# Fitting a nanobody to flavodoxin, one replacement at a time

The target is flavodoxin from Corynebacterium, and the binder is a nanobody.

Target sequence: MKALILHESYFGNTKTVAESIAAGISDRGVTTLVTPIADAPDELPEDLDILILGAPTHDRKLPSAASRDKAVAAGGAPTSRGVADWLDQAELPEHLYIAVFDTSTGKNWLSGSAAKRMAKLLGQRKPPLKPILKTFLVSGNEGPLADGELDAARTWGRLLAADARQKHLQNQ

Starting nanobody: EVQLVESGGGQVETGGSLRLSCQASGSISSFYFVAWFRQRPGKEREFVATIVIDDGSTTYGSSVKGRFTISRDNAKSTVYLQMNSLKPEDTAVYYCYASRSGRRSWGQGTQVTVSS

Computed backbone of the complex, before any changes:
Amino acid sequence: MKALILHESYFGNTKTVAESIAAGISDRGVTTLVTPIADAPDELPEDLDILILGAPTHDRKLPSAASRDKAVAAGGAPTSRGVADWLDQAELPEHLYIAVFDTSTGKNWLSGSAAKRMAKLLGQRKPPLKPILKTFLVSGNEGPLADGELDAARTWGRLLAADARQKHLQNQ
Amino acid sequence: EVQLVESGGGQVETGGSLRLSCQASGSISSFYFVAWFRQRPGKEREFVATIVIDDGSTTYGSSVKGRFTISRDNAKSTVYLQMNSLKPEDTAVYYCYASRSGRRSWGQGTQVTVSS
């Protein structure tokens, strides 16, 4: 099985979570690649089994062009595109196992999140896709990650790999 | 499209100073911010300094804070990077970058070389 994790990260927190998720997936013997969204392929490999998308929550949603500017102006790394831009153009296989995560200063469901926004966009596709979602906490806009979040990310990676493997066996 | 052109690079001894300029082909007020990035030999492009055009607020990378100063002249459509107390580690290609709402511009870069 092969996994790809695509991340949008300005201060490294979302990237670090993506790497910890990848470590958890690798703990289950799944080949995993972690790639910045700017470097994502326009077409996914046909042999891809697991796709994971990660982004920081900006203004209760995915980063916008304006919110990306604010992040870079504060010293964040620039990107040629975001997860929202990539999803708008991407072709996603129907049988792909999909999960999404965000990094956020709060887990308040009334606040909205980048993960919820990605799930909505995936659900609006034809056919609709229903991802598994997770939010990881940061202490502030530039981080750091809250205590225990890296361990939680690795645990989540193990769970995703196990669930994807079970689903794959059921489809045989 | 607004183009960005860097100038003022060159060779200087350790402890010296250089002033880089980033001139826009149109008004820099069309951008939210202008920034300097640099790429040191064998390394990825890294953040140096930012100025928000509307309010003049600035942010600096930790390795240059206290030594480098970013400023702007809106009338000349130019952003400056004053580099003081230069070190060999500051040797890099310096790039000007500007953005507003997905409209992004990079300059082609200017070489700064700091010799011992």
């Amino acid at each position: 099985m092969k996994a790809l994790i695509l991340h949008e990260s300005y201060f490294g927190n979302t990237k670090t979570v993506a790497e910890s998720i990848a470590a958890g997936i690798s703990d289950r013997g799944v080949t995993t690649l972690v790639t910045p969204i700017a470097d994502a392929p326009d077409e996914l490999p046909e042999d891809l089994d697991i796709l994971i998308l990660g982004a920081p929550t900006h203004d209760r949603k995915l980063p916008s062009a304006a919110s990306r500017d604010k992040a870079v102006a504060a010293g964040g790394a620039p990107t040629s595109r975001g997860v929202a831009d990539w999803l708008d153009q991407a072709e996603l296989p129907e049988h792909l196992y999909i999960a999404v995560f965000d990094t956020s200063t709060g887990k308040n469901w009334l606040s909205g999140s980048a993960a919820k926004r990605m799930a909505k966009l995936l659900g609006q596709r034809k056919p609709p896709l229903k991802p598994i979602l997770k939010t990881f906490l940061v202490s502030g806009n530039e981080g750091p990650l809250a205590d225990g979040e890296l361990d939680a990310a690795r645990t989540w990676g193990r769970l995703l790999a196990a669930d994807a493997r079970q689903k794959h066996l059921q489809n045989q | 499209e607004v183009q960005l052109v860097e100038s003022g690079g060159g060779q200087v001894e350790t402890g010296g100073s250089l002033r880089l300029s980033c001139q826009a082909s149109g008004s820099i007020s069309s951008f939210y911010f202008v920034a300097w990035f640099r790429q040191r030999p064998g390394k990825e492009r890294e953040f140096v300094a930012t100025i928000v055009i509307d309010d003049g607020s600035t942010t600096y990378g930790s390795s240059v804070k206290g030594r480098f100063t970013i400023s702007r002249d809106n009338a000349k459509s130019t952003v400056y990077l004053q580099m003081n107390s230069l070190k060999p580690e500051d040797t890099a290609v310096y790039y000007c970058y500007a953005s507003r709402s997905g409209r992004r511009s990079w300059g082609q870069g200017t070489q700064v070389t700091v010799s011992s």

Nothing here was measured: each structure is a model, and each effect on binding is a computational call based on how a structure prediction model judged the interface. Residues are numbered sequentially along each chain.

1. The first design carried T50Y, in CDR2 of the nanobody. In the parent, here the starting design, T50 packed against A73, a small alanine on a target helix. The predicted effect of T50Y on binding was strongly negative, so the parent stayed as it was. The model could no longer place the binder with confidence, which leaves no new contacts to read. A likely reason is size: tyrosine is much bulkier than threonine, and T50 already sat close against A73.

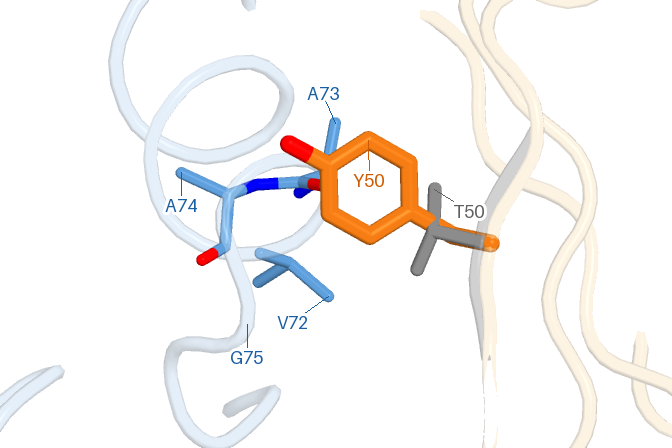
T50Y laid onto the earlier design's pose, with the old side chain in gray, the new one in orange and target residues V72, A73, A74 and G75 in blue. Only one of the repeated predictions is pictured each time, with dashes for its possible hydrogen bonds; the description keeps to bonds found in a majority of the models.

2. The next design paired S101N with G102A, neighbors in CDR3. S101 held D69 of the target through a backbone hydrogen bond, while G102 only skimmed A65 and D69. With S101N and G102A on the binder, predicted binding went up against the parent, and both replacements were carried forward. N101 kept the backbone bond to D69 and added side-chain packing on A65. A102 still made only slight contact with A65. The extra side-chain surface beside A65 may explain the gain, though the two replacements were not tested apart.

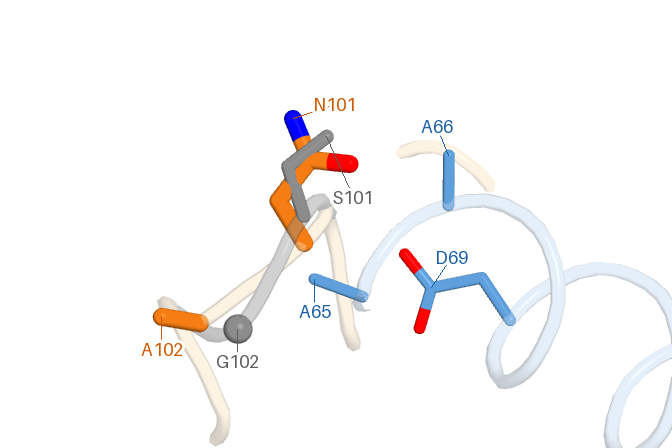
S101N and G102A beside target residues A65, A66 and D69.

3. R100K came next, also in CDR3. R100 was at the edge of the interface, coming only lightly near the target's D69. In the R100K variant, predicted recognition of the target was essentially unchanged, and the replacement was not kept. K100 stayed just as loosely near D69. Elsewhere, the side chain of T50 picked up a hydrogen bond to the backbone of A73, without a visible benefit to the prediction. Lysine and arginine are both long and positively charged, which probably accounts for the similar result.

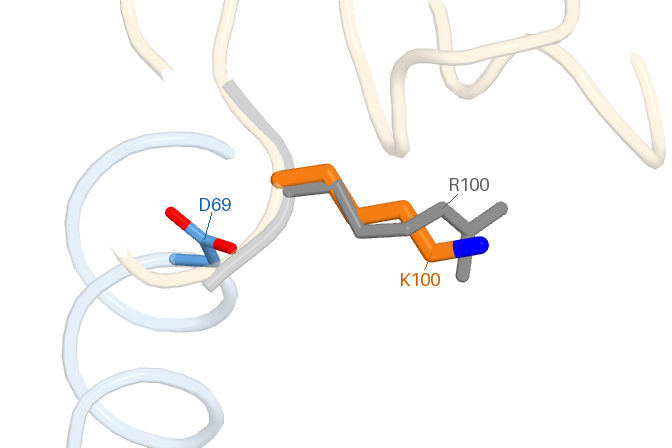
R100K near target residue D69.

4. T50R returned to CDR2, where T50 of the parent still packed on the target's A73. When T50R was introduced, predicted binding declined sharply, and the parent was retained. Again the model gave no placement it trusted, so the contacts of R50 are unknown. Arginine is far longer than threonine and carries a charge, and a spot facing a small alanine probably has little room for it.

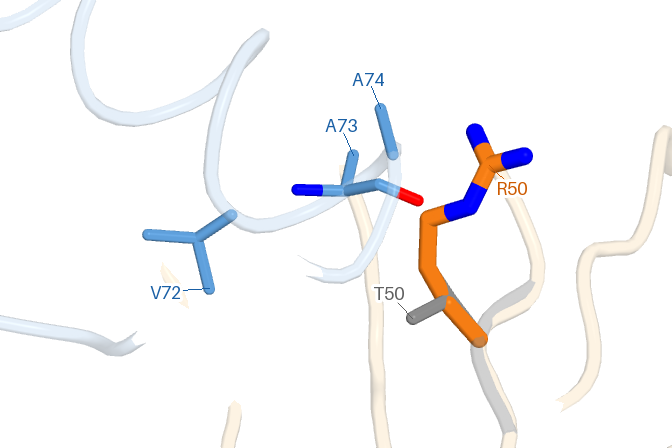
T50R laid onto the earlier design's pose, with target residues V72, A73 and A74.

5. Y32S changed a CDR1 residue. Y32 of the parent packed on D69 and K70, neighbors on the same target helix. Y32S is worth a look because it was predicted to impair binding badly; the parent did not change. No reliable pose came out for this variant either. Serine is small and has no aromatic ring, so the likely loss is the broad surface that Y32 laid over D69 and K70.

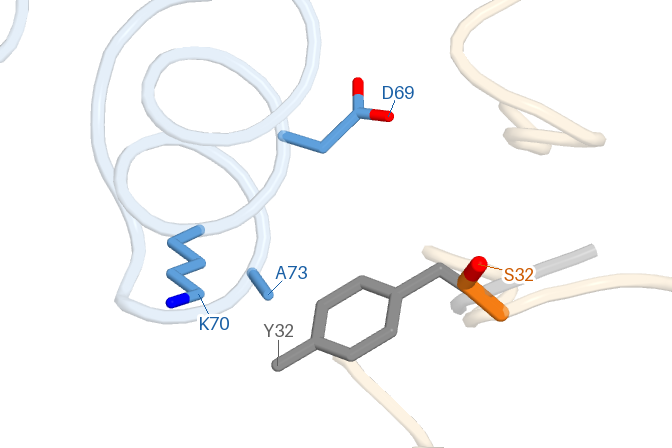
Y32S beside target residues D69, K70 and A73.

6. T50L put a greasy side chain at the CDR2 position that packs on A73. The predicted effect of T50L was strongly negative, and T50 stayed in the parent. The model was not confident where this binder sat, so what L50 touches can't be said. Leucine is uncharged and has no ring, yet it shares one feature with the tyrosine and arginine tried here: it is larger than threonine. That points to limited space as the common problem.

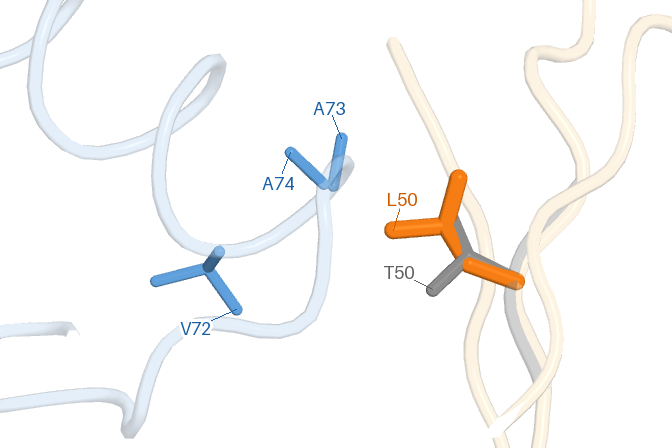
T50L laid onto the earlier design's pose, with target residues V72, A73 and A74.

7. Y97L moved to CDR3. Y97 of the parent packed on P78, a proline in a target loop. With Y97L on the binder, predicted binding went down against the parent, a clear drop but not a collapse, and the replacement was dropped. L97 made only light contact with V72 and P78. Other residues shifted: A102 packed on A65, and R104 formed a salt bridge with D69 and exchanged its hydrogen bond to the backbone of S80 for one to the backbone of T79. These gains apparently did not make up for the lost tyrosine, whose flat aromatic ring suits packing against proline.

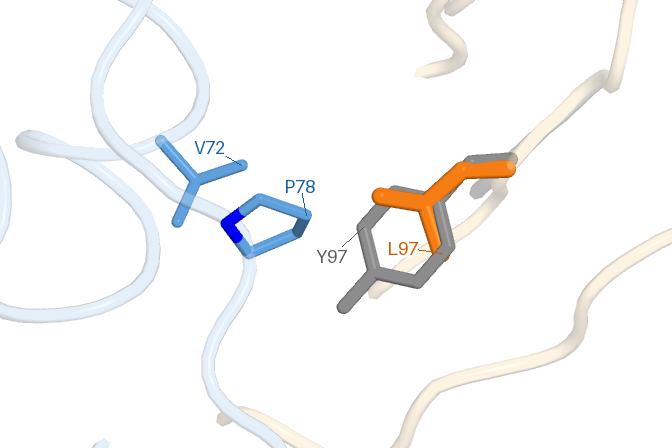
Y97L beside target residues V72 and P78.

8. Three replacements came together in the next design: Y32L and F33V in CDR1, and N101P in CDR3. In the parent, Y32 packed on D69 and K70, and F33 on D69, V72 and A73. N101 packed on A65 and held D69 through its backbone. In this triple variant, predicted recognition of the target was much poorer, and none of the three was kept. Without a dependable pose, the damage can't be assigned to any one of them. Proline has no backbone N–H to offer, but whether that mattered here is open.

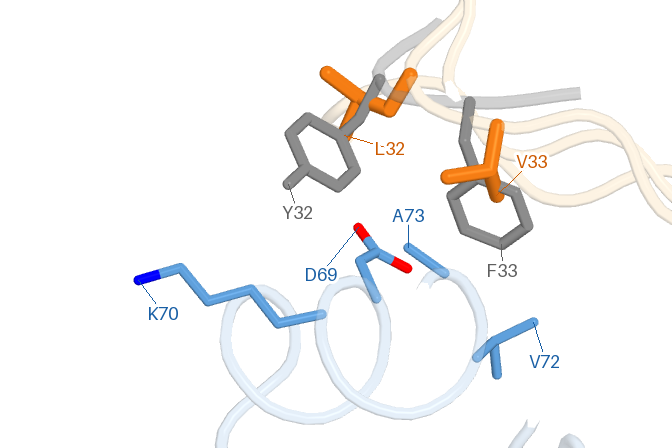
Y32L and F33V beside target residues D69, K70, V72 and A73.

9. F33Y tested the CDR1 phenylalanine by itself. F33 packed on the target's D69, V72 and A73. When F33Y was introduced into the parent, predicted binding fell steeply, and F33 remained. The model lost confidence in the pose, so no contacts can be compared. Tyrosine differs from phenylalanine only by a hydroxyl, so the likely trouble is a polar, slightly longer side chain where a purely hydrophobic one had packed.

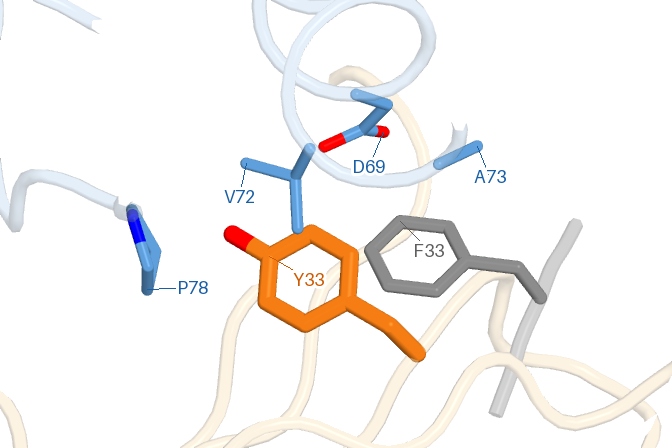
F33Y beside target residues D69, V72, A73 and P78.

10. The next design combined Y32F in CDR1, T50N in CDR2 and S99G in CDR3. Y32 packed on D69 and K70, T50 packed on A73, and S99 made a hydrogen bond to D69. The set is worth a look because it was predicted to impair binding severely, and the parent carried on without it. No trustworthy pose was available, so the three effects can't be separated. What is certain is that glycine has no side chain with which to replace the hydrogen bond from S99.

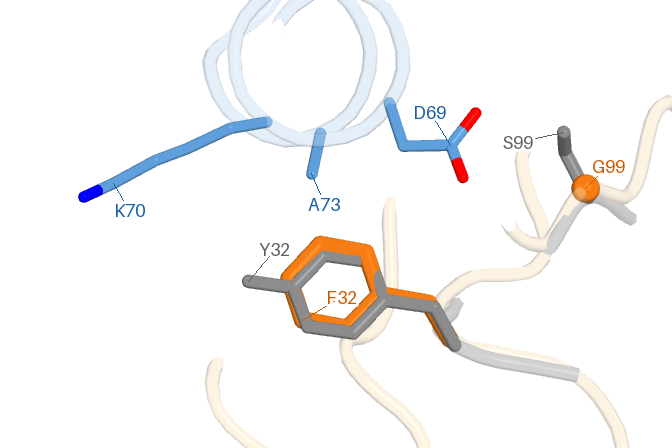
Y32F and S99G beside target residues D69, K70 and A73.

11. T50S was a smaller step at the CDR2 position, where T50 packed on A73. The predicted effect of T50S on binding was positive, and S50 became part of the parent. S50 still packed on A73, and its side chain now also made a hydrogen bond to the A73 backbone. Nearby, the side chain of T59 gained a hydrogen bond to the same backbone. Serine keeps threonine's hydroxyl but is smaller, which probably lets it sit better against the alanine.

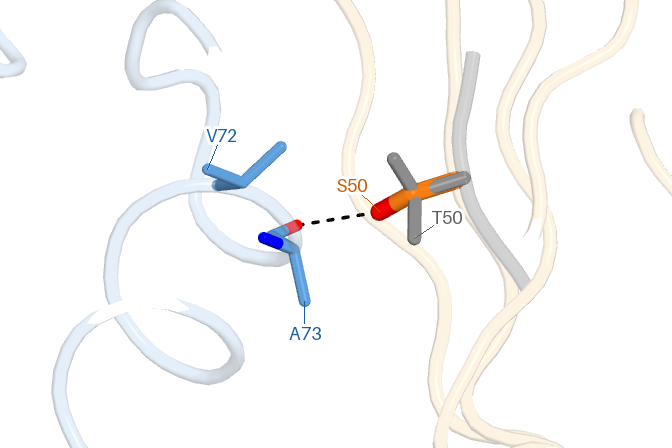
T50S beside target residues V72 and A73.

12. Y32A, T59S and N101D were introduced together, in CDR1, CDR2 and CDR3. In the parent, Y32 packed on D69 and K70. T59 packed on A74, with its side chain bonded to the A73 backbone. N101 packed on A65, with its side chain bonded to the A66 backbone and its own backbone bonded to D69. With this trio on the binder, predicted binding went far down against the parent, and all three were dropped. A32 only grazed D69, and S59 was merely near A73 and A74. D101 kept the A65 packing and the backbone bond, but lost the bond to A66 and brought a negative charge close to D69, itself negative. That repulsion may have contributed, but its share is unknown.

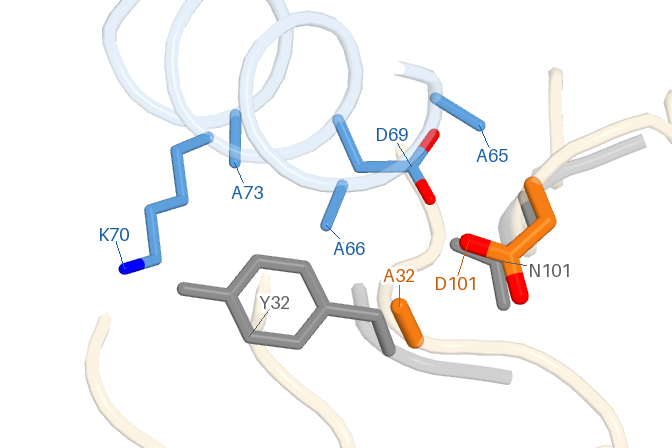
Y32A and N101D beside target residues A65, A66, D69, K70 and A73.

13. Y32F and S50T were paired next. Y32 packed on D69 and K70, while S50 packed on A73 and bonded through its side chain to the A73 backbone. In this variant, predicted recognition of the target was much poorer, so Y32 and S50 both stayed. F32 packed on D69, K70 and A73, and Y97 gained packing on V72. T50 kept its packing but lost its hydrogen bond, and T59 lost both its bond to A73 and its packing on A74. S50T alone would only restore an earlier parent, so the size of the drop hints that Y32F also hurt, although F32's own contacts don't show why.

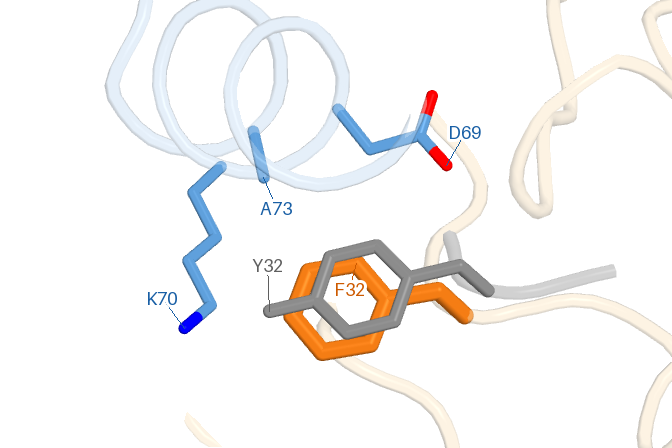
Y32F beside target residues D69, K70 and A73.

14. R104Q changed a CDR3 residue whose side chain packed on S80 and made a hydrogen bond to the S80 backbone. When R104Q was introduced, predicted binding held steady, and R104 stayed in the parent. The side chain of Q104 bonded instead to the backbone of T79, next door in the same loop. One hydrogen bond replaced another, which fits the flat result.

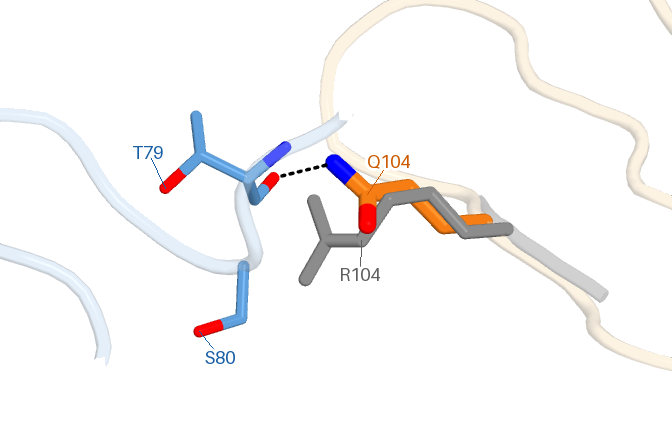
R104Q beside target residues T79 and S80.

15. F31L and F33L in CDR1 were joined by R104Q in CDR3. F31 had no steady contact with the target, F33 packed on D69, V72 and A73, and R104 packed on and bonded to S80. The trio is worth a look because it was predicted to improve binding, and all three replacements entered the parent. L31 still touched nothing steadily, L33 packed only on D69, and Q104 bonded to the T79 backbone. Y97 gained packing on V72. A102 packed on A65 and added a backbone hydrogen bond to D69, while N101 lost its A65 packing and its bond to A66. Since R104Q alone was neutral, the leucines may matter more, but which one can't be told.

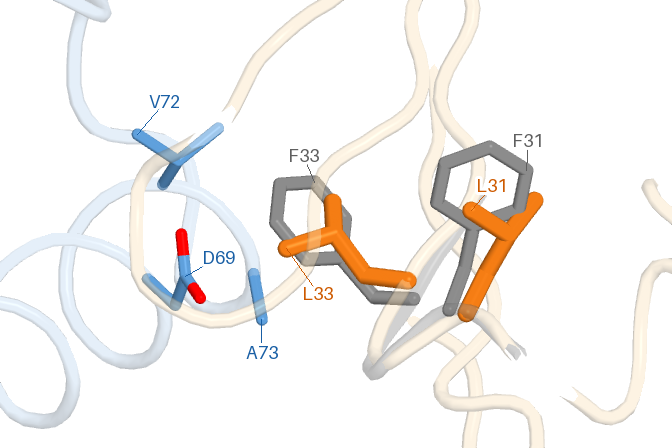
F31L and F33L beside target residues D69, V72 and A73.

16. Y32D, T59F and R100Y were combined, in CDR1, CDR2 and CDR3. Y32 packed on D69 and K70, T59 packed on A74 and bonded to the A73 backbone, and R100 lay loosely near D69. The predicted effect of this set was strongly negative, and the parent was left alone. D32 sat close to D69, F59 packed on A74 and G75 without the hydrogen bond, and Y100 had no steady contact. L33 shifted from D69 to V72, N101 lost its backbone bond to D69, and A102 lost its packing on A65. Two negative charges side by side, D32 and D69, are a plausible part of the problem.

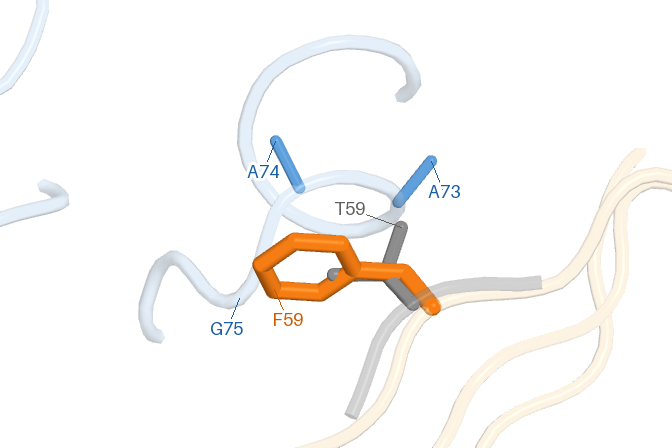
T59F beside target residues A73, A74 and G75.

The best design overall was therefore the one built with F31L, F33L and R104Q, which also carries S101N, G102A and T50S. It is predicted to bind far better than the starting nanobody.

Final nanobody: EVQLVESGGGQVETGGSLRLSCQASGSISSLYLVAWFRQRPGKEREFVASIVIDDGSTTYGSSVKGRFTISRDNAKSTVYLQMNSLKPEDTAVYYCYASRNARQSWGQGTQVTVSS

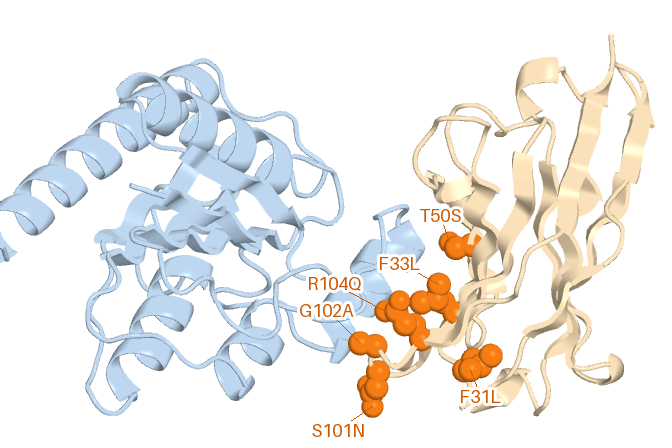
The whole final complex, with the target in pale blue, the binder in pale orange and the side chains that differ from the start as orange spheres.

**What this target wants from a binder**

The predictions favor a close fit over a helix and loop lined with small residues, with D69 at the center. Position 50 wants a small side chain with a hydroxyl: serine did better than threonine, while tyrosine, arginine and leucine each failed badly alone. Position 32 favors tyrosine. Serine alone was much worse, and phenylalanine, leucine, alanine and aspartate all appeared in poor combinations. Position 33 favors a hydrophobic residue without a hydroxyl; leucine was accepted in company, and tyrosine was not accepted alone.

In CDR3, Y97 is best kept aromatic for P78, and S99 supplies a hydrogen bond to D69. Asparagine at 101 and alanine at 102 helped as a pair. Position 104 tolerates arginine or glutamine, and position 100 takes arginine or lysine equally well. T59 is probably worth keeping for its contacts with A73 and A74, though it was changed only alongside others. The framework residues F37, F47 and W106, which pack around V72, G75 and P78, were never varied, nor was E44, which forms a salt bridge with K15 in the final model.

The main things to avoid are bulk facing A73 and, more tentatively, new negative charge near D69.